Fitting a helical minibinder to a transcriptional regulatory protein

An arginine, with its long greasy stem and positively charged tip, marked one end of the site on this target, a transcriptional regulatory protein. The rest was mostly helical surface beside a proline-containing loop. All structures and binding effects described here came from prediction, not from laboratory measurement.

The target: MGEGANGNYQVMIVDDDFRVGALHADMVNSIPGFQALEPVQDPRMVPKLVASLKPDLLLLDLYLPHVSGIELLRELDVDAIMISAATEPKNISNAIRHGALAFIIKPFDAKTLSSKLKGWARYRRQLTGVTEFNQQGVDRLFKALQGGEETVPSVGTAPTEQAVLSCVKEASEPLSVAEVAEAVGVARATAQRYLAALVANDALELQLGYGTRGRPEHRYVAR

The starting 64-residue minibinder: SSEKFRRWLRNEAIMEVLMKEMIRLYQEYERLKAEGAPPEEYEAVMAEMEKIRPVYMRLARENQ

Computed backbone of the complex, before any changes:
């Protein structure tokens, strides 16, 4: 249970179109805390590969040639998030009945995937170290799986966030959004998103300062 | 240092743009298929995505 050898959750992607599988793997790899294994194109290989590679999570296409995603879900002892272009109630209810932890409608963007993966990660962490749940604890598990609103923008990568954090930490004085954007080489909007997220996570502190025209402006300093 | 760090950030910014474009092309591919477009039309869209992906992967390897 938990993270793989490199500290990332290992995600196995099952999709019969290798080009789509590759795109989904790239999307997973762009999300901090997650790493995609080589996508699996032939669903008949999934049980063997799950046994040997022991992924933490499957991203499992509902419609696969030869074997349905529901049948794989039923037979495998591994967490799964289902992916499907089909939104018919019977398909969704069957996935839930057989243990799917979430359902993503194709096509989807990186934000949608990030939300579901982070929700799953919160769910996984809540299971750690607990011998018994009360009702409130059980409710929190189900709430985590819903994903929910992120306090940090889902775009960008851990490297960009780290770059912004390092820039502010290395500065000899508090920095404005414009100064961070220039130093890091990104748009002001991008810098502002990461700075806001880092303040929300208590890595940085927001201060009120004066800009070039004497107007108040936000400045950031490392805590 | 600063030069290596700026190159790393430039690569990350380009990768973000490429990822958004690959996702847009995939969405277009799926839309055309759903509308019953001829295979040569939607396969051309996917071929464009496949031209972008190697560039994305090269930048990802450089930033490891």
């Amino acid at each position: 249970m938990g993270e793989g050898a490199n500290g990332n959750y290992q995600v196995m992607i099952v999709d019969d179109d290798f080009r789509v599988g590759a795109l989904h793997a790239d999307m997973v790899n762009s999300i901090p805390g997650f790493q995609a294994l080589e996508p699996v194109q032939d669903p008949r290989m999934v049980p063997k590969l799950v046994a040997s590679l022991k992924p933490d999570l499957l991203l499992l296409d509902l419609y696969l040639p030869h074997v349905s995603g529901i049948e794989l879900l039923r037979e495998l002892d591994v967490d799964a998030i289902m992916i499907s272009a089909a939104t018919e109630p019977k398909n969704i209810s069957n996935a839930i009945r057989h243990g799917a932890l979430a359902f993503i409608i194709k096509p989807f963007d990186a934000k949608t995937l990030s939300s579901k993966l982070k929700g799953w990660a919160r769910y996984r962490r809540q299971l750690t170290g607990v011998t018994e749940f009360n009702q409130q604890g059980v409710d929190r598990l189900f709430k985590a799986l819903q994903g929910g609103e992120e306090t940090v923008p889902s775009v960008g990568t851990a490297p960009t966030e780290q770059a912004v954090l390092s820039c502010v930490k290395e500065a000899s004085e508090p920095l404005s959004v414009a100064e961070v954007a220039e130093a890091v080489g990104v748009a002001r909007a991008t810098a502002q998103r990461y700075l806001a997220a880092l303040v929300a996570n208590d890595a940085l502190e927001l201060q009120l300062g004066y800009g070039t025209r004497g107007r108040p402006e936000h400045r950031y300093v490392a805590r | 240092s600063s030069e290596k760090f700026r190159r790393w950030l430039r690569n990350e910014a380009i990768m973000e743009v490429l990822m958004k474009e690959m996702i847009r092309l995939y969405q277009e591919y799926e839309r055309l298929k759903a509308e019953g477009a001829p295979p040569e039309e939607y396969e051309a869209v996917m071929a464009e995505m496949e031209k972008i992906r190697p560039v994305y992967m090269r930048l990802a390897r450089e930033n490891q």

That arginine, the target's Arg19, met Glu43, Met46, Met49 and Glu50 on the binder's second helix, while Arg53 and Tyr56 reached the target's Asp26. From the binder's first helix, Met19 and Ile23 lay against the target's Met27, and Tyr26 and Gln27 against its Pro107. Each trial made replacements in the best design so far.

Trial 1 made W8A+Y29D+M46G, and predicted binding was far poorer. The binder's Trp8 had no lasting contact, Tyr29 only grazed the target's Asp17 and Arg19, and Met46 rested on Arg19. The variant had no reliable placement. Glycine may have both removed that packing and loosened the helix.

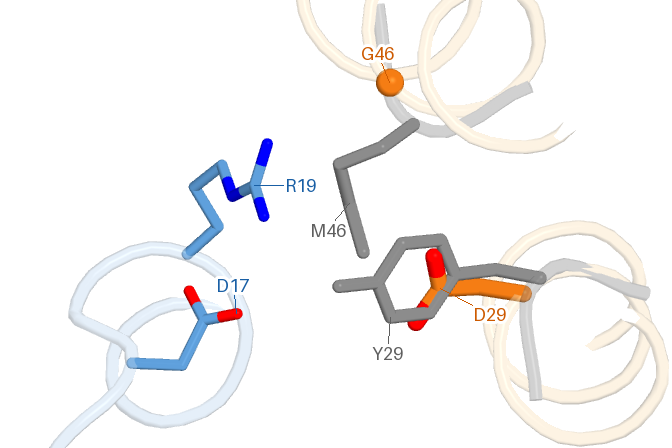
Y29D+M46G overlaid on the earlier pose near the target's Asp17 and Arg19, with old side chains gray, new ones orange and target residues blue. Throughout, dashed lines are the polar contacts of just the one model drawn; the text goes by what most predictions agree on, which may be fewer bonds.

The M46E+M49D+E50W variant of trial 2 was predicted to be a much weaker binder, with no dependable pose. The replaced residues had all touched the target's Arg19, and Met49 also its Leu23. Acids might seem natural partners for arginine, but they probably covered its stem less well than methionines.

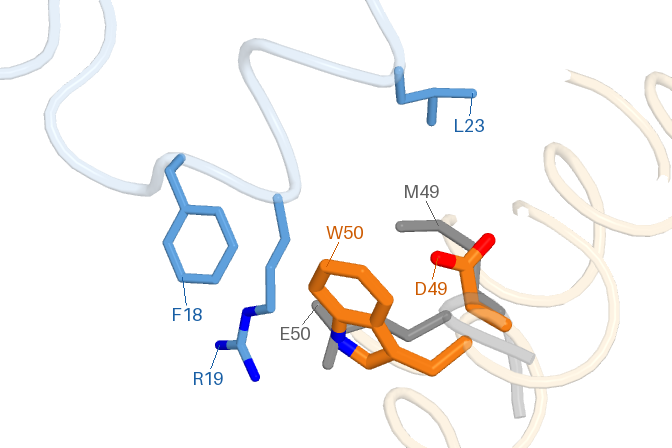
M49D+E50W on the earlier pose, beside the target's Phe18, Arg19 and Leu23.

Carrying E50D+R53Y in trial 3, the modelled complex appeared far less stable, and its geometry was uncertain. Aspartate shortened the side chain facing the target's Arg19. Tyrosine could not reproduce the salt bridge from the binder's Arg53 to the target's Asp26, and may have been too bulky beside its Ala22.

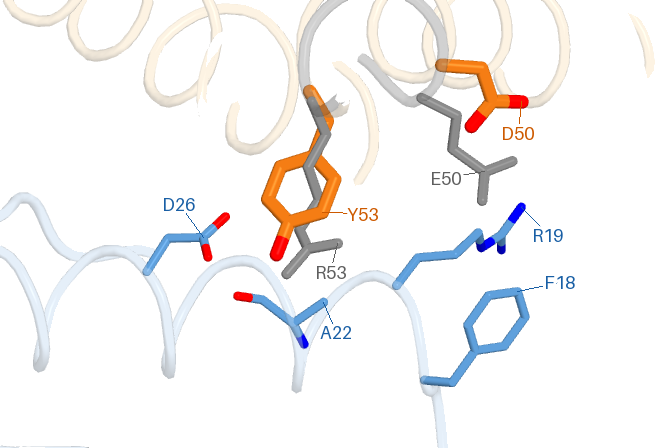
E50D+R53Y on the earlier pose, with the target's Arg19, Ala22 and Asp26.

For trial 4's E16R+Q27D variant, predicted affinity fell sharply and no clear pose emerged. The binder's Glu16 had made no steady contact, but Gln27 had leaned on the target's Pro107. A short, charged aspartate was plausibly a poor neighbor for that nonpolar ring.

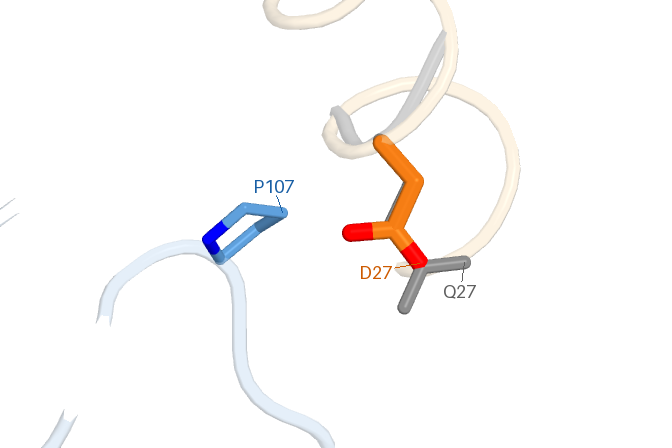
Q27D on the earlier pose, next to the target's Pro107.

With M19F+R53H in trial 5, binding was expected to be much poorer. The binder's Met19 had fitted against the target's Asp26 and Met27, and Arg53 had paired with Asp26. Without a trustworthy pose, a rigid ring at 19 and a lost salt bridge were both possible causes.

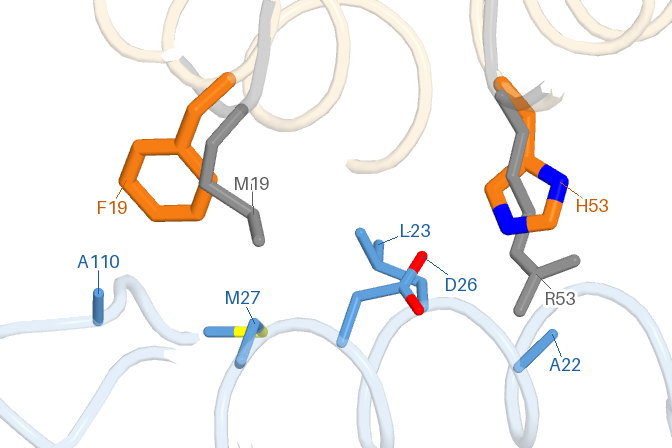
M19F+R53H on the earlier pose, near the target's Ala22, Asp26 and Met27.

Trial 6's E16D+M19I variant was a far weaker binder in the prediction and could not be placed reliably. Since the binder's Glu16 had no regular partner, suspicion fell on isoleucine, which is shorter and stiffer than methionine and might not have reached the target's Asp26 and Met27.

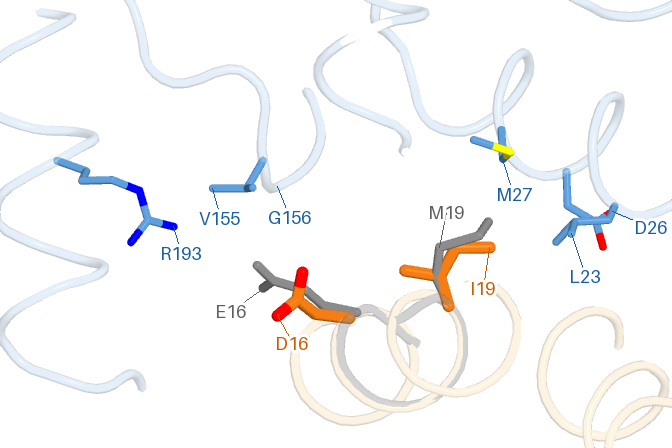
E16D+M19I on the earlier pose, with target residues including Asp26, Met27 and Arg193.

Bearing L9Q+I23V+Y56I in trial 7, the computed complex looked much less stable, its pose doubtful. The binder's Leu9 had no steady contact, whereas Ile23 touched the target's Met27, Asp109 and Ala110, and Tyr56 its Asp26. Smaller side chains at 23 and 56 may have left gaps.

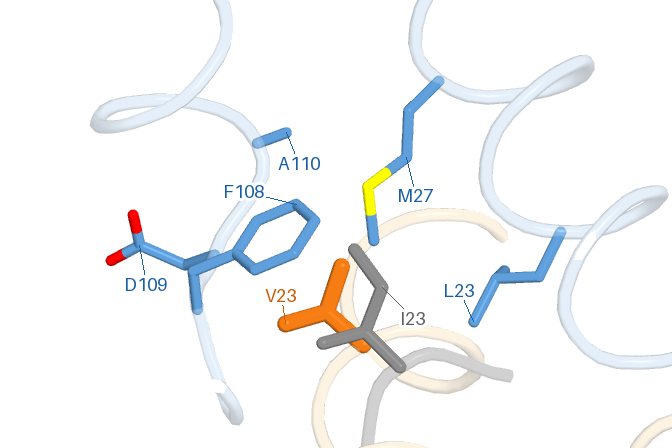
I23V among the target's Met27, Asp109 and Ala110.

For E12N+M19F+R53H in trial 8, modelled affinity dropped steeply, with no convincing pose. This repeated trial 5 with an added change at the binder's Glu12, which had no stable hold on the target. Asparagine did not offset whatever went amiss around the target's Asp26 and Met27.

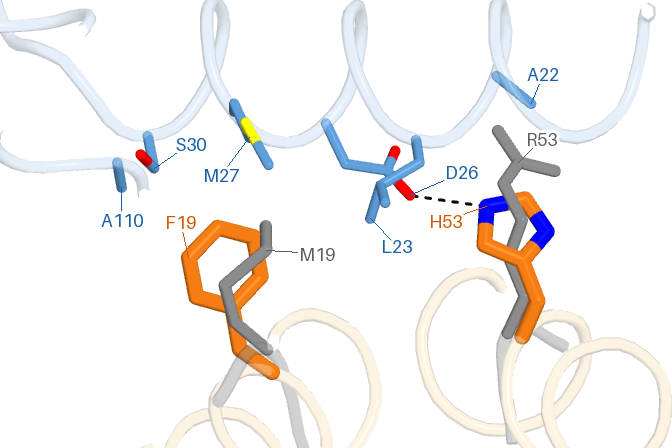
M19F+R53H near the target's Ala22, Asp26 and Met27.

When trial 9 made E16R+Y26K+Q27E, predicted binding was far poorer and the placement unreliable. The binder's Tyr26 had spanned the target's Val20, Leu23 and Pro107, with Gln27 also on the proline. Putting charges against this greasy patch was probably costlier than the change at 16.

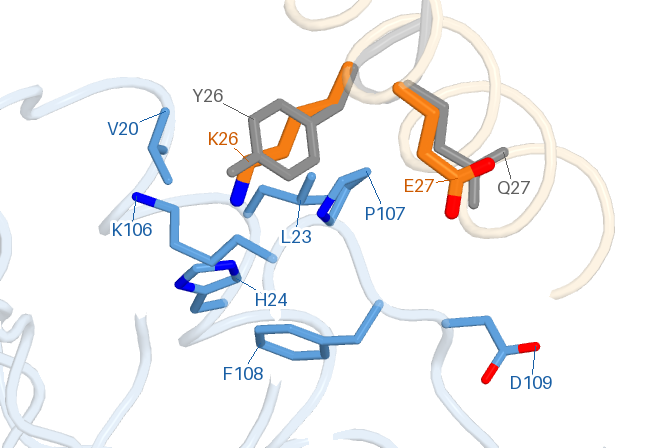
Y26K+Q27E on the earlier pose, facing the target's Val20, Leu23 and Pro107.

The I23P+E43D+M46G variant of trial 10 was computed to be a weaker binder, though by less than the preceding variants. It too lacked a credible pose. Proline and glycine both tend to disrupt helices, and here replaced side chains lying on the target's Met27 and Arg19. Aspartate also shortened the acid that bridged to Arg19.

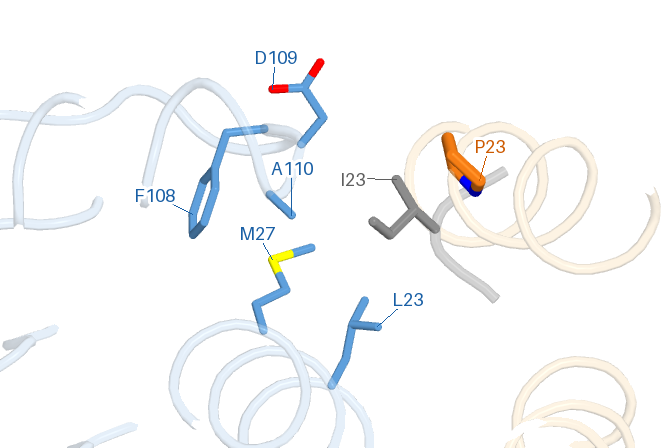
I23P beside the target's Met27, Asp109 and Ala110.

With M46V+Y56W in trial 11, the predicted complex appeared far less stable and its arrangement was unclear. Valine offered less reach toward the target's Arg19, while tryptophan put a larger ring by its Asp26. Either could have spoiled the fit.

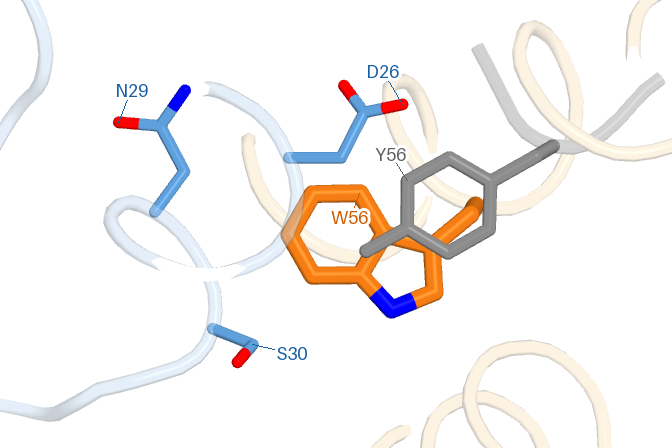
Y56W near the target's Asp26, Asn29 and Ser30.

For trial 12's E16Y+Y29Q variant, expected affinity fell a long way, again without a reliable pose. The binder's Glu16 had no steady partner and Tyr29 merely brushed the target, so the contacts did not explain this result.

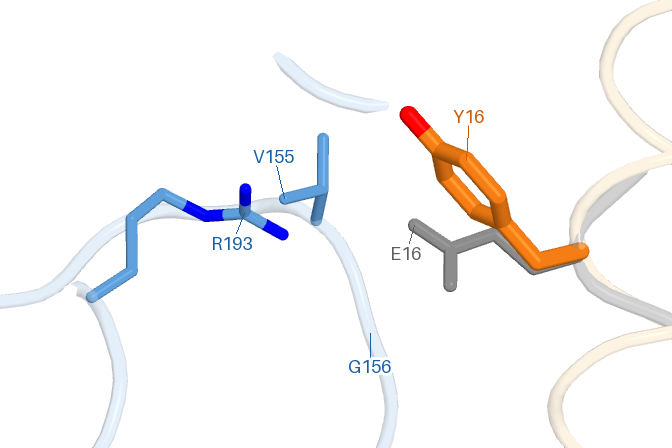
E16Y on the earlier pose, with the target's Val155, Gly156 and Arg193.

Trial 13 made R53H+Y56R, and predicted binding was better. The binder's His53 kept the contact with the target's Ala22, lay against its Asp26 and hydrogen-bonded to it. The salt bridge to Asp26 now came from Arg56, and the binder's Met22 gained the target's Leu23. Both replacements were carried forward. With histidine evidently tolerated here, M19F became the likelier problem in trials 5 and 8.

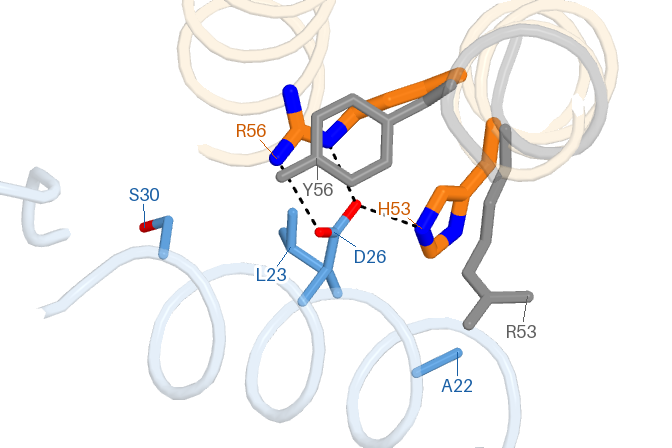
R53H+Y56R around the target's Ala22 and Asp26.

The E12Q+E30F+R56Y variant of trial 14 was predicted to be a stronger binder. The binder's Glu30 had touched only the target's Pro107, but Phe30 also reached Val20 and Lys106, suggesting that a ring suited this largely nonpolar surface. The binder's Tyr26 left Val20 and gained the target's His24, Met27 and Phe108. Gln12 made no steady contact, the restored Tyr56 gave up the salt bridge, and His53 retained only its hydrogen bond. Phe30 seemed the likeliest contributor, though it was not tested alone. This became the best design so far.

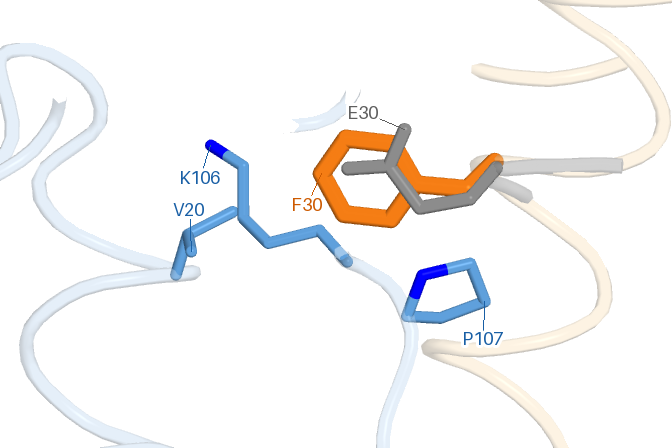
E30F against the target's Val20, Lys106 and Pro107.

Carrying M19V+M46W in trial 15, the modelled complex appeared much less stable, with no secure pose. Valine shortened the side chain on the target's Asp26 and Met27, and tryptophan brought rigid bulk to its Arg19. As in earlier changes at these binder positions, methionine's length and flexibility may have been hard to replace.

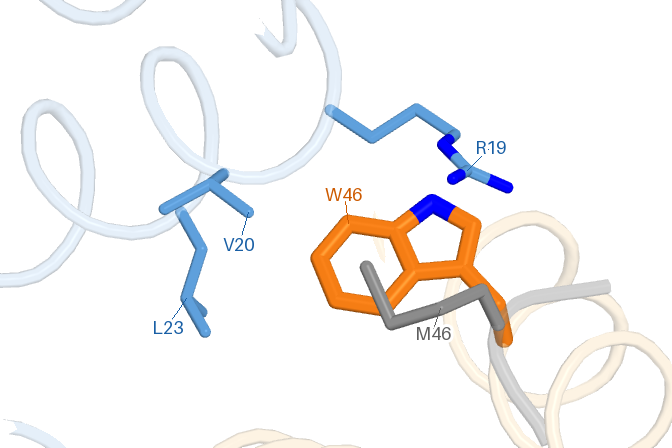
M46W beside the target's Arg19, Val20 and Leu23.

For E43F+E50I+H53A in trial 16, computed affinity fell sharply and the pose was uncertain. The binder's Glu43 and, by this stage, Glu50 had formed salt bridges with the target's Arg19, and His53 had hydrogen-bonded to its Asp26. None of the nonpolar replacements could supply those bonds, which plausibly explained the loss.

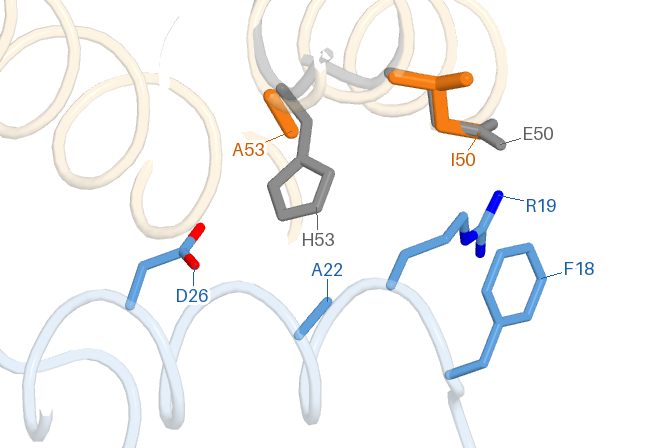
E50I+H53A on the earlier pose, near the target's Arg19, Ala22 and Asp26.

With Q27V+E50M in trial 17, binding was expected to be better. The binder's Val27 kept the contact with the target's Pro107, now through a nonpolar side chain. Met50 still lay along the target's Arg19 but lost the salt bridge, while Glu43 kept its own and His53 regained the target's Ala22. Covering the arginine's stem may have been enough at 50 with Glu43 holding the tip, though the replacements were not separated. Both were kept.

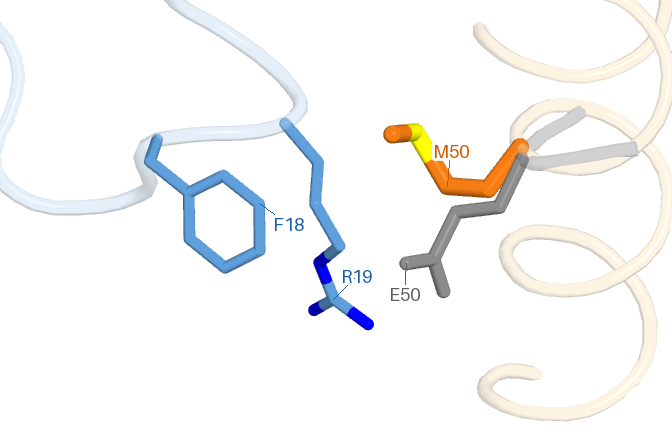
E50M beside the target's Phe18 and Arg19, with the old binder laid onto the new pose.

That variant was the best overall, predicted to bind far better than the start, with a confidently modelled interface. It differed from the start by E12Q+Q27V+E30F+E50M+R53H.

Its sequence: SSEKFRRWLRNQAIMEVLMKEMIRLYVEYFRLKAEGAPPEEYEAVMAEMMKIHPVYMRLARENQ

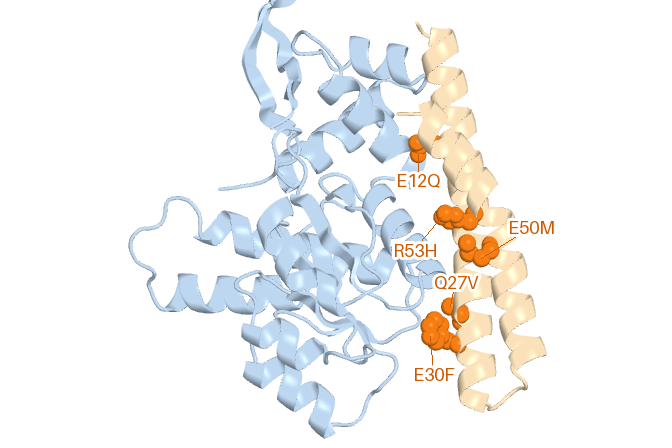
The whole final complex, with the target pale blue, the binder pale orange and side chains that differ from the start as orange spheres.

The predictions favored surrounding the target's Arg19 with flexible methionines at binder positions 46, 49 and 50, while Glu43 paired with its charge. Around the target's Pro107 they favored nonpolar and aromatic side chains: Val27, Phe30 and Tyr26, which also hydrogen-bonded to the target's His24 in the final model. The binder's Met19, Met22 and Ile23 covered the patch formed by the target's Leu23 and Met27. At the target's Asp26, a hydrogen bond from His53 with Tyr56 alongside was sufficient without a salt bridge.

They disfavored variants with charges at binder positions 26 or 27, branched or aromatic replacements for Met19, any tested substitute for Met46, helix breakers, or wholesale removal of the polar bonds to the target's Arg19 and Asp26. Because replacements always came in groups, these preferences remained inferences about individual positions.